The binder covers a largely helical face of its target, a type II toxin-antitoxin system RelE/ParE family toxin from Thalassospira. The patch includes the target's N-terminal segment, a helix with exposed nonpolar side chains, and a neighbouring helix rich in acidic residues.

Target sequence: MVIWSDHALSQLGQIHRYISETAPHYARHVSDTIADKSETLADFSARGRIVPEIGNPQIREIAVFSWRLIYQTDSGQTVIIAILHQRQSFTLPPTDND

Starting antibody Fv: VH: QVQLVQSGAEVKKPGSSVKVSCKASGGNIDKLALSWVRQAPGQGLEWMGWILHLLDRRNYAQKFQGRVIITADESSNTAYMELNSLKSEDTAVYYCAKDMQIEGRSTFFGRRRILDIWGQGTMVTVSS VL: DIVLTQTPLSLPVSLGDQASISCRSSQSLLDSDGDNYLHWYLQKPGQSPKLLIYKASNRASGVPDRFSGSGSGTDFTLKISRVEAEDLGVYFCSQANPGYGITFGAGTKLELK

This is the structural model for those sequences.
Amino acid sequence: MVIWSDHALSQLGQIHRYISETAPHYARHVSDTIADKSETLADFSARGRIVPEIGNPQIREIAVFSWRLIYQTDSGQTVIIAILHQRQSFTLPPTDND
Amino acid sequence: QVQLVQSGAEVKKPGSSVKVSCKASGGNIDKLALSWVRQAPGQGLEWMGWILHLLDRRNYAQKFQGRVIITADESSNTAYMELNSLKSEDTAVYYCAKDMQIEGRSTFFGRRRILDIWGQGTMVTVSS
Amino acid sequence: DIVLTQTPLSLPVSLGDQASISCRSSQSLLDSDGDNYLHWYLQKPGQSPKLLIYKASNRASGVPDRFSGSGSGTDFTLKISRVEAEDLGVYFCSQANPGYGITFGAGTKLELK
């Protein structure tokens, strides 16, 4: 089962709103595709490449359109932790895990 | 934990509309996938549609397409279900219910709904 | 559309009995992730439905272990090992298939003889 952090879910909402201003059908297509691709990570969490900015084999990414879908494996669970544009550098988000 | 509190019972005439509210507490309505389910007296459960407000996503059961409008208002943390052109057959208890979250995190995005928290229900009676 | 057929529609019991409720799906509910997306709800008289079992066999939070779910594909069973008074009500099976929304079985009324 794939879980989305609150931070990543907020980023998906921001991406959706951004695209929707000019192309609402395309925004839906992008959001649906990101969700579909994220579900594939439940079975094969190692398929993504290690995030080069981090270098931790438990923090990986896949590309979906021009977006980097960044995820972490944790105790057999896959957590989507961020979505960034392909030109952005990833830094670990401020933790709100309490 | 999330709680869902619905508006009170309503009596309506055929041809009119009803708008039922569902206020969330302990969670952000924007990030909850919410379904509306109804139950006619002595009958089973019937799914009407759902909303995920964060992504401006909603989907209606084919039976209700064109008559139902599901909305949400982040500022009041409240979702709404409006059913238009009421008939006597629409007499039912109307429930809002949220999709299951694991450790406060979303799963499935309206694809595989597991309704873990339900509102108390709102009786809507349509009588001529 | 996915049709869920529950049997029996009414199940009279005595307290302490074992109870078994069947749900049959018109299509397989086994997902490519290896999970069966079939859920069970209990609606007690005058109350909202309450989630009991999700994904065929997982008990929801606070559900006693006398409730168990089993099955795969198209055939699913809910069992209650020793019926208590608080277990009386209507049991619904449910599924949500992508693109079709949620469907429910017609319900099984668990009631005293």
């Amino acid at each position: 089962m794939v879980i989305w952090s609150d931070h990543a879910l907020s980023q998906l909402g921001q991406i959706h709103r951004y695209i929707s201003e000019t192309a609402p059908h395309y925004a839906r297509h992008v959001s649906d595709t990101i969700a579909d691709k994220s579900e594939t990570l439940a079975d094969f969490s190692a398929r993504g490449r290690i995030v080069p900015e981090i270098g931790n084999p438990q923090i990986r990414e896949i590309a979906v359109f021009s977006w980097r879908l960044i995820y972490q494996t944790d105790s057999g669970q896959t957590v989507i932790i961020a979505i960034l544009h392909q030109r952005q550098s990833f830094t670990l988000p401020p933790t709100d895990n309490d | 934990q999330v709680q869902l509190v619905q508006s009170g019972a309503e009596v309506k005439k055929p041809g009119s509309s009803v708008k039922v509210s569902c206020k969330a507490s302990g969670g952000n309505i924007d990030k909850l996938a919410l379904s509306w389910v109804r139950q006619a007296p002595g009958q089973g459960l019937e799914w009407m549609g759902w909303i995920l407000h964060l992504l401006d996503r909603r989907n209606y059961a084919q039976k209700f397409q064109g008559r139902v409008i599901i909305t949400a208002d982040e500022s009041s943390n409240t979702a709404y279900m409006e059913l238009n052109s009421l008939k006597s057959e629409d007499t039912a208890v109307y429930y809002c219910a949220k999709d299951m979250q694991i450790e406060g995190r979303s799963t499935f995005f309206g694809r595989r709904r597991i309704l873990d928290i339900w509102g108390q229900g709102t009786m809507v009676t349509v009588s001529s | 559309d996915i049709v869920l057929t529950q049997t029996p529609l009414s199940l009279p019991v005595s307290l302490g009995d074992q109870a078994s409720i069947s749900c049959r799906s018109s299509q397989s509910l086994l997902d490519s992730d290896g999970d069966n997306y079939l859920h069970w709800y209990l609606q007690k008289p005058g109350q909202s439905p309450k989630l009991l079992i999700y994904k065929a066999s997982n008990r929801a939070s606070g559900v006693p272990d006398r409730f168990s779910g089993s099955g795969s594909g198209t055939d699913f069973t809910l069992k209650i090992s020793r019926v208590e008074a608080e277990d009386l009500g209507v049991y619904f099976c449910s599924q949500a298939n992508p693109g079709y929304g949620i469907t429910f079985g017609a319900g099984t009324k668990l009631e005293l003889k």

All structures and binding outcomes here are computed predictions, and none comes from an assay. Numbering runs sequentially along each chain. Binder residues carry VH or VL, and all other residues belong to the target.

At the start, CDR-H1 reaches D6, L9 and S10 through VH K31. CDR-H2 lies along the helix from L9 to H16 and extends to D32. CDR-H3 covers M1 through S5, along with L9, L12, A35, D36 and E39, while VL K55 rests against M1. Each variant is built on the running best and compared with it.

## VH L55H

Would VH L55H hurt the binder's grip on the target?

Prediction: Yes, it would weaken binding greatly. The CDR-H2 leucine packs against L12 and H16 and makes a backbone hydrogen bond to H16. With histidine, the binder has no reliable placement. A flat, polar ring is probably a poor substitute for a branched hydrocarbon here.

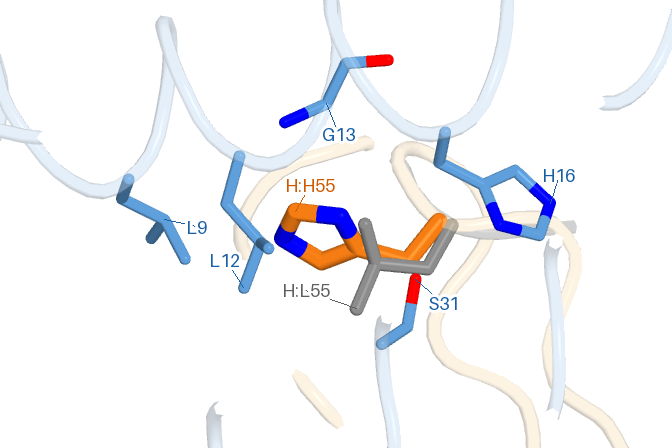
VH L55H is laid onto the earlier pose near L9, L12, G13, H16 and S31, with the old side chain gray, the new one orange and target residues blue. Each close-up shows one of several predicted models, with close polar atoms joined by dashes; the text counts only contacts that most of the models share.

## VH I102L

Is VH I102L likely to compromise the binder's hold?

Prediction: Unlikely; the hold probably stays about the same. This CDR-H3 isoleucine touches M1 and I3, whereas leucine keeps no consistent contact. The pose shifts, and VH F109 leaves L9. These contacts seem dispensable, but the running best is unchanged.

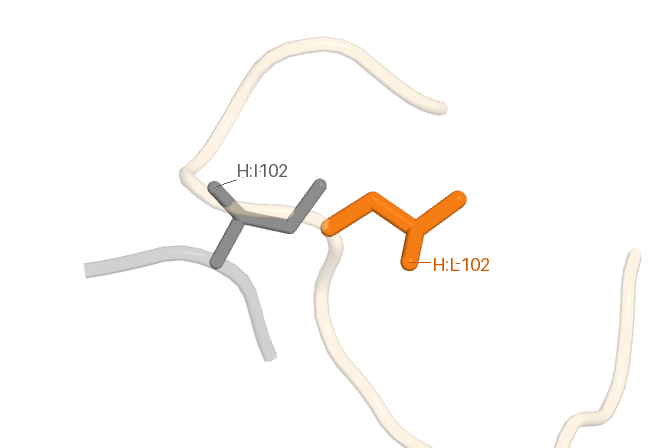
VH I102L is shown with the old binder laid onto the new pose and no target residue close enough to draw.

## VH L54R

What is the binding outcome of VH L54R?

Prediction: Severely impaired binding. This CDR-H2 leucine sits against L9 and G13, and the arginine variant finds no dependable pose. Glycine has no side chain, so it leaves a shallow spot on the helix that plausibly suits a compact nonpolar group better than a long, charged one.

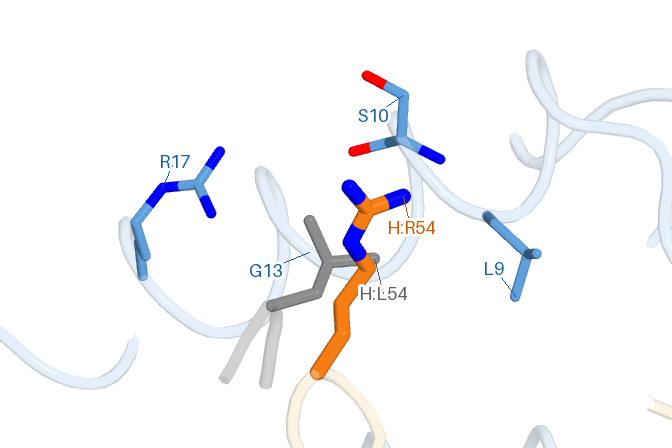
VH L54R is shown beside L9, S10, G13 and R17.

## VH R57K

Would VH R57K weaken the grip?

Prediction: No, binding should hold roughly steady. The CDR-H2 arginine forms a salt bridge with D32 but lies near the like-charged R28. Lysine keeps the bridge without that close approach, and VH K31 adds packing on S10. Either positive side chain appears adequate, and arginine stays.

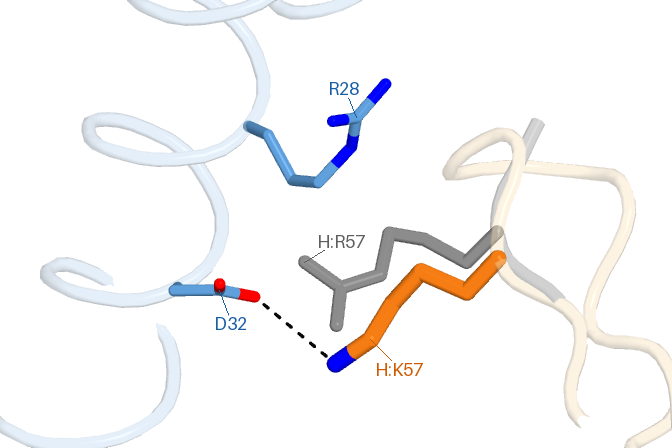
VH R57K is shown with R28 and D32.

## VH L55P

Would VH L55P be likely to loosen the hold?

Prediction: Yes, and badly. Leucine's contacts with L12 and H16 give way to an uncertain pose. Proline is nonpolar, but it has less reach and constrains the backbone. Together with the histidine result, this suggests that the site needs leucine's shape as well as its greasiness.

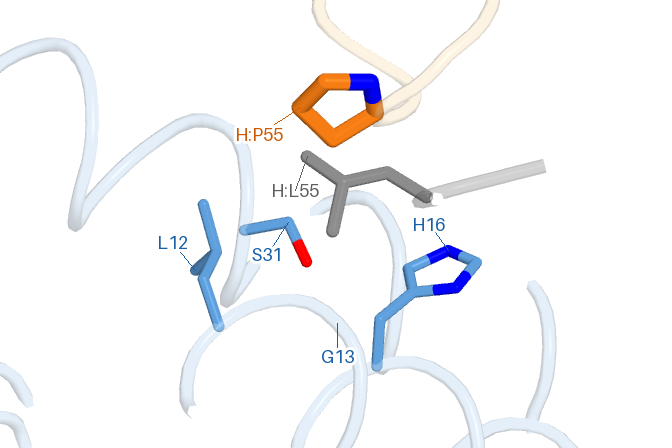
VH L55P is shown near L12, G13, H16 and S31.

## VH L54T

How does binding fare with VH L54T?

Prediction: It is heavily impaired, and the binder no longer settles convincingly on the target. Threonine is shorter than leucine and carries a hydroxyl, so it probably cannot cover L9 and G13 in the same way. Avoiding arginine's charge is not enough.

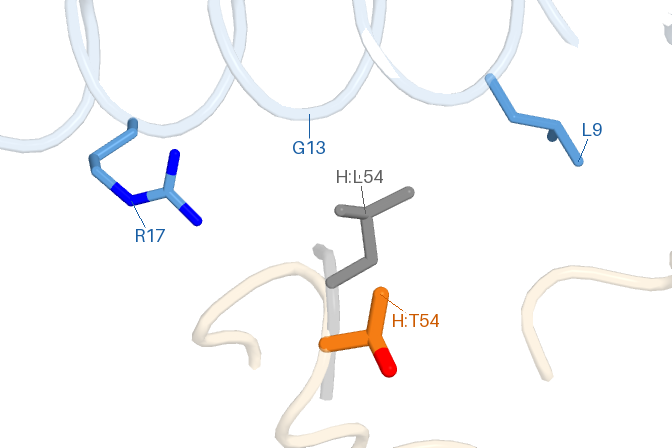
VH L54T is shown near L9, G13 and R17.

## VH L54W

Would VH L54W hurt the binder's grip?

Prediction: Yes, it would weaken binding sharply. Tryptophan offers ample nonpolar surface to L9 and G13, yet no trustworthy pose emerges. With charged, small and bulky replacements all faring poorly, the likeliest reading is a close fit that leucine happens to match.

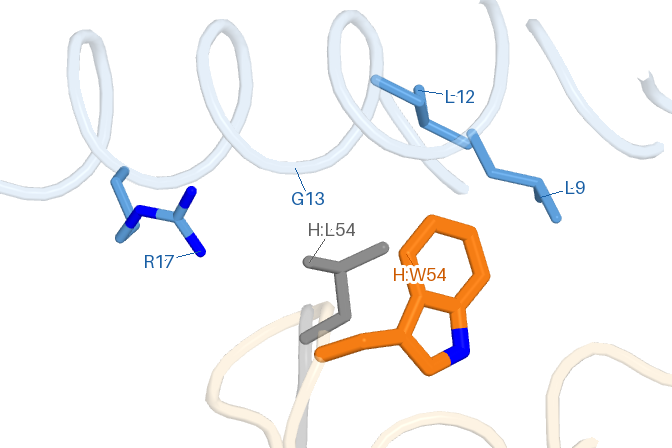
VH L54W is shown among L9, L12, G13 and R17.

## VH D56Q

Is VH D56Q likely to compromise the hold?

Prediction: Yes, very substantially. This CDR-H2 aspartate only grazes H16, but glutamine leaves the binder's position unresolved. So faint a contact does not explain the loss. Aspartate may help shape the loop, or its negative charge may matter.

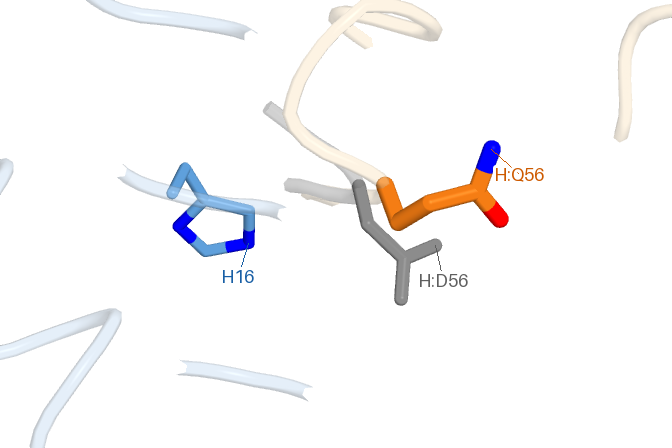
VH D56Q is laid onto the earlier pose beside H16.

## VH R105K

What does VH R105K do to binding?

Prediction: Binding is essentially unchanged. Both arginine and lysine lie against I3, W4 and S5 from this CDR-H3 position. The contact probably relies on the long hydrocarbon stem they share more than on a particular tip. The running best keeps arginine.

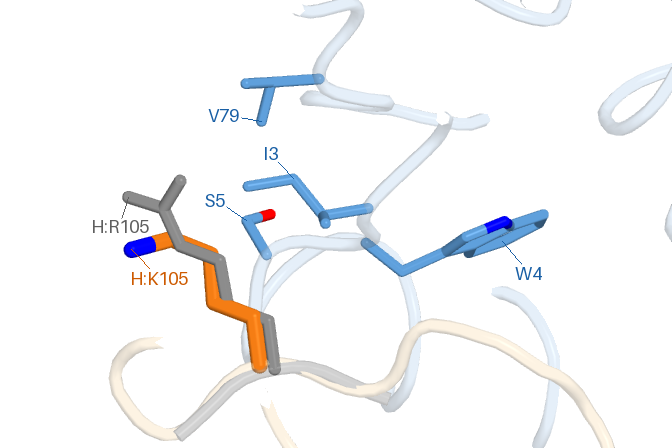
VH R105K is shown with I3, W4, S5 and V79.

## VH F109L

Would VH F109L weaken the binder's grip?

Prediction: No, it would improve it greatly. In CDR-H3, phenylalanine contacts W4, L9, L12 and A35. Leucine retains only W4 and A35, and VH R105 also loses its packing on W4. The contacts alone do not account for the gain, though a smaller, more flexible side chain may seat more comfortably in this nonpolar patch. The variant becomes the running best.

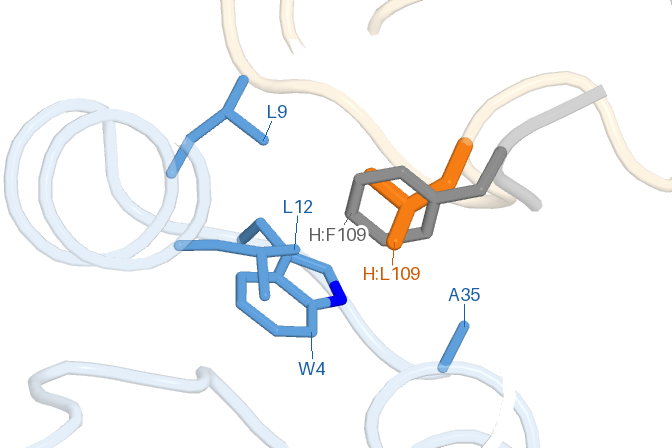
VH F109L is shown among W4, L9, L12 and A35.

## VH R57E

Would VH R57E be likely to loosen the hold?

Prediction: Yes, drastically. In the running best, arginine packs against R28 and pairs with D32. The glutamate variant has no credible pose. A negative charge might seem a good match for R28, but it would also face D32. Since lysine is tolerated, pairing with D32 appears to matter more.

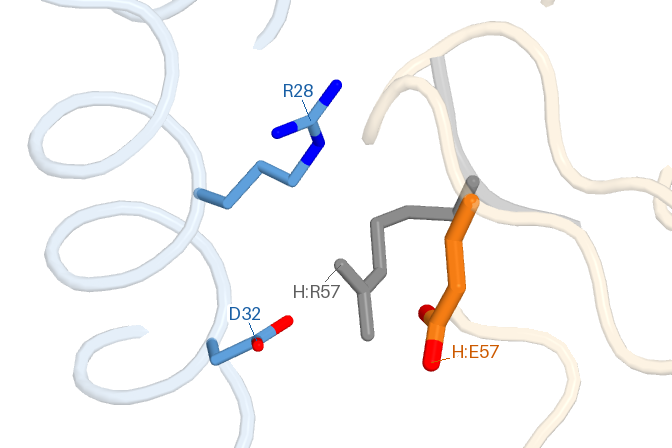
VH R57E is laid onto the earlier pose near R28 and D32.

## VH R112Y

What is the binding outcome of VH R112Y?

Prediction: Strongly impaired binding. This CDR-H3 arginine forms a salt bridge with E39 in the running best, while tyrosine lies against M1 instead. The pose shifts: VH F108 takes up contact with W4 as VH L109 loses it, and the bridge from VH R111 to D36 breaks. Removing a positive charge beside the acidic helix seems to unsettle the wider loop.

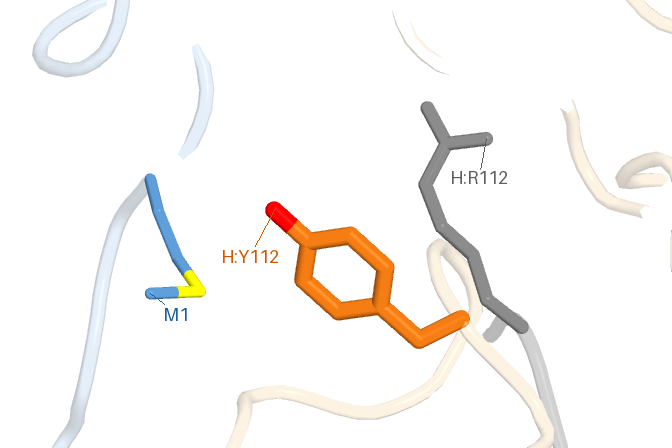
VH R112Y is shown near M1, with the old binder laid onto the new pose.

## VH S106Y

Would VH S106Y hurt the grip on the target?

Prediction: No, it would improve it. The CDR-H3 serine makes a backbone-to-backbone hydrogen bond with W4. Tyrosine preserves that bond, adds one to D6, and packs against D6 and L9. A ring tipped with a hydroxyl plausibly suits this mixed polar and nonpolar spot. Elsewhere, VH R105 regains W4, while VH I102 leaves I3 and VH R112 loses its bridge to E39. The mutation joins VH F109L in the running best.

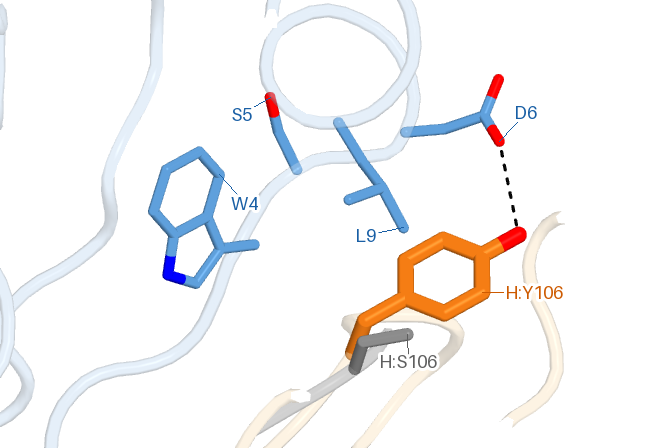
VH S106Y is shown with W4, S5, D6 and L9.

## VH F108G

Is VH F108G likely to compromise the hold?

Prediction: Unlikely; the hold would probably tighten. This CDR-H3 phenylalanine rests on M1, whereas glycine merely brushes V2 and E39. VH I102 also loses M1, and VH R111 loses a salt bridge to E39. In CDR-H2, however, VH L55 gains packing on S31, VH D56 on R28 and VH R57 on D32. Less bulk or a freer backbone may let the whole binder settle closer to that helix. The mutation is carried forward.

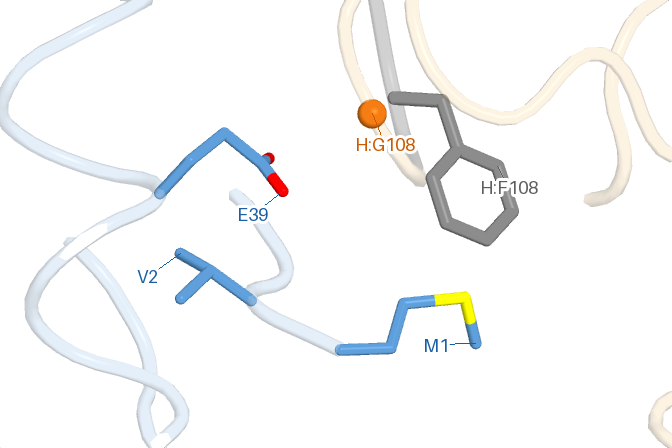
VH F108G is shown near M1, V2 and E39.

## VL D35N

How does binding fare with VL D35N?

Prediction: It is about the same. Aspartate and asparagine both only skim M1 from CDR-L1. The charge seems to matter little at this edge of the interface, and the running best keeps aspartate.

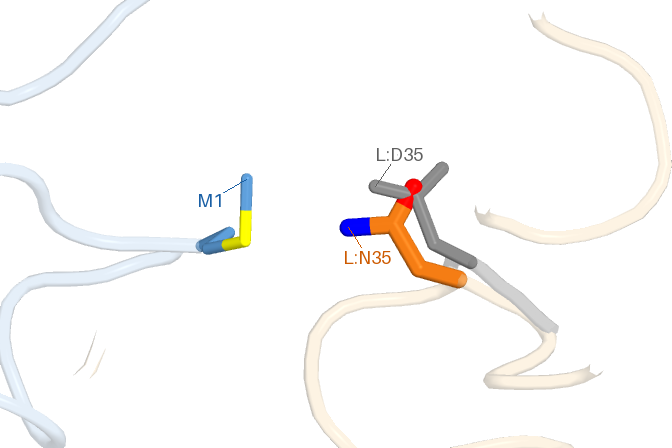
VL D35N is shown beside M1.

## VH Y106S

Would VH Y106S weaken the binder's grip?

Prediction: Yes, it would weaken binding. Restoring serine keeps the backbone bond to W4 but gives up the hydrogen bond to D6 and the packing on D6 and L9. VH D56 also leaves R28, and VH R105 leaves V79. New contacts from VH I102 to I3, VH L109 to A35 and the VH G108 backbone to V2 evidently do not compensate. Tyrosine appears to help with or without VH F108G, and it stays.

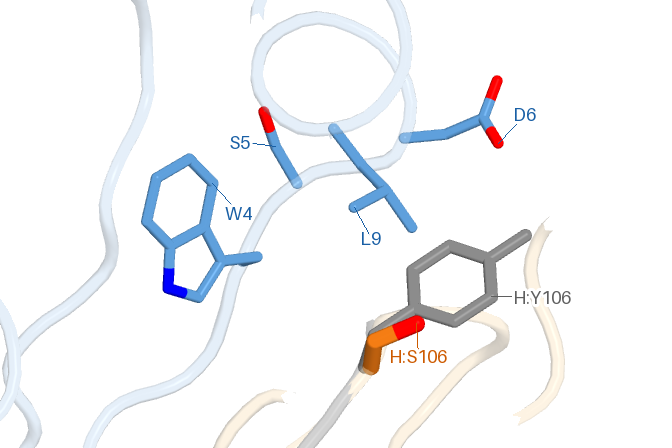
VH Y106S is shown with W4, S5, D6 and L9.

## The final design

The best design overall carries VH S106Y/F108G/F109L, all in CDR-H3. It is predicted to bind far better than the start, with a confidently modelled interface.

Final sequence: VH: QVQLVQSGAEVKKPGSSVKVSCKASGGNIDKLALSWVRQAPGQGLEWMGWILHLLDRRNYAQKFQGRVIITADESSNTAYMELNSLKSEDTAVYYCAKDMQIEGRYTGLGRRRILDIWGQGTMVTVSS VL: DIVLTQTPLSLPVSLGDQASISCRSSQSLLDSDGDNYLHWYLQKPGQSPKLLIYKASNRASGVPDRFSGSGSGTDFTLKISRVEAEDLGVYFCSQANPGYGITFGAGTKLELK

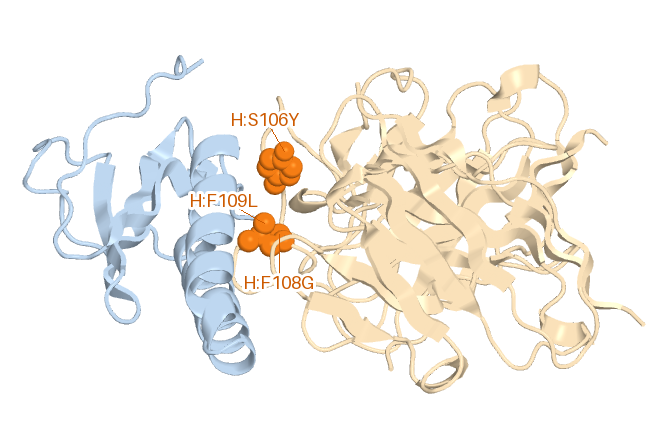
The final complex shows the target in pale blue, the binder in pale orange and the side chains changed by VH S106Y/F108G/F109L as orange spheres.

## What this target wants

The predictions favor well-fitted nonpolar side chains along the surface formed by W4, L9, L12, G13 and H16. That means leucine at VH 54 and VH 55, and leucine over phenylalanine at VH 109, which contacts W4 and L9 in the final model. Tyrosine at VH 106 pairs its backbone with W4 while reaching D6 and L9, and glycine is preferred to phenylalanine at VH 108.

Around that core, they favor complementary charges. VH 57 takes arginine or lysine opposite D32, and VH 112 prefers arginine to tyrosine near E39. VH 56 does best as aspartate, which bridges to R28 in the final model. VH K31 pairs with D6, VH R111 pairs with D36, and several VL residues gather around M1, though none of these is tested by mutation. Conservative swaps at VH 102, VH 105 and VL 35 make little predicted difference.

The predictions argue against replacing the CDR-H2 leucines with polar, oversized or backbone-constraining residues, placing a negative charge opposite D32, or judging a side chain by how much of the target it touches.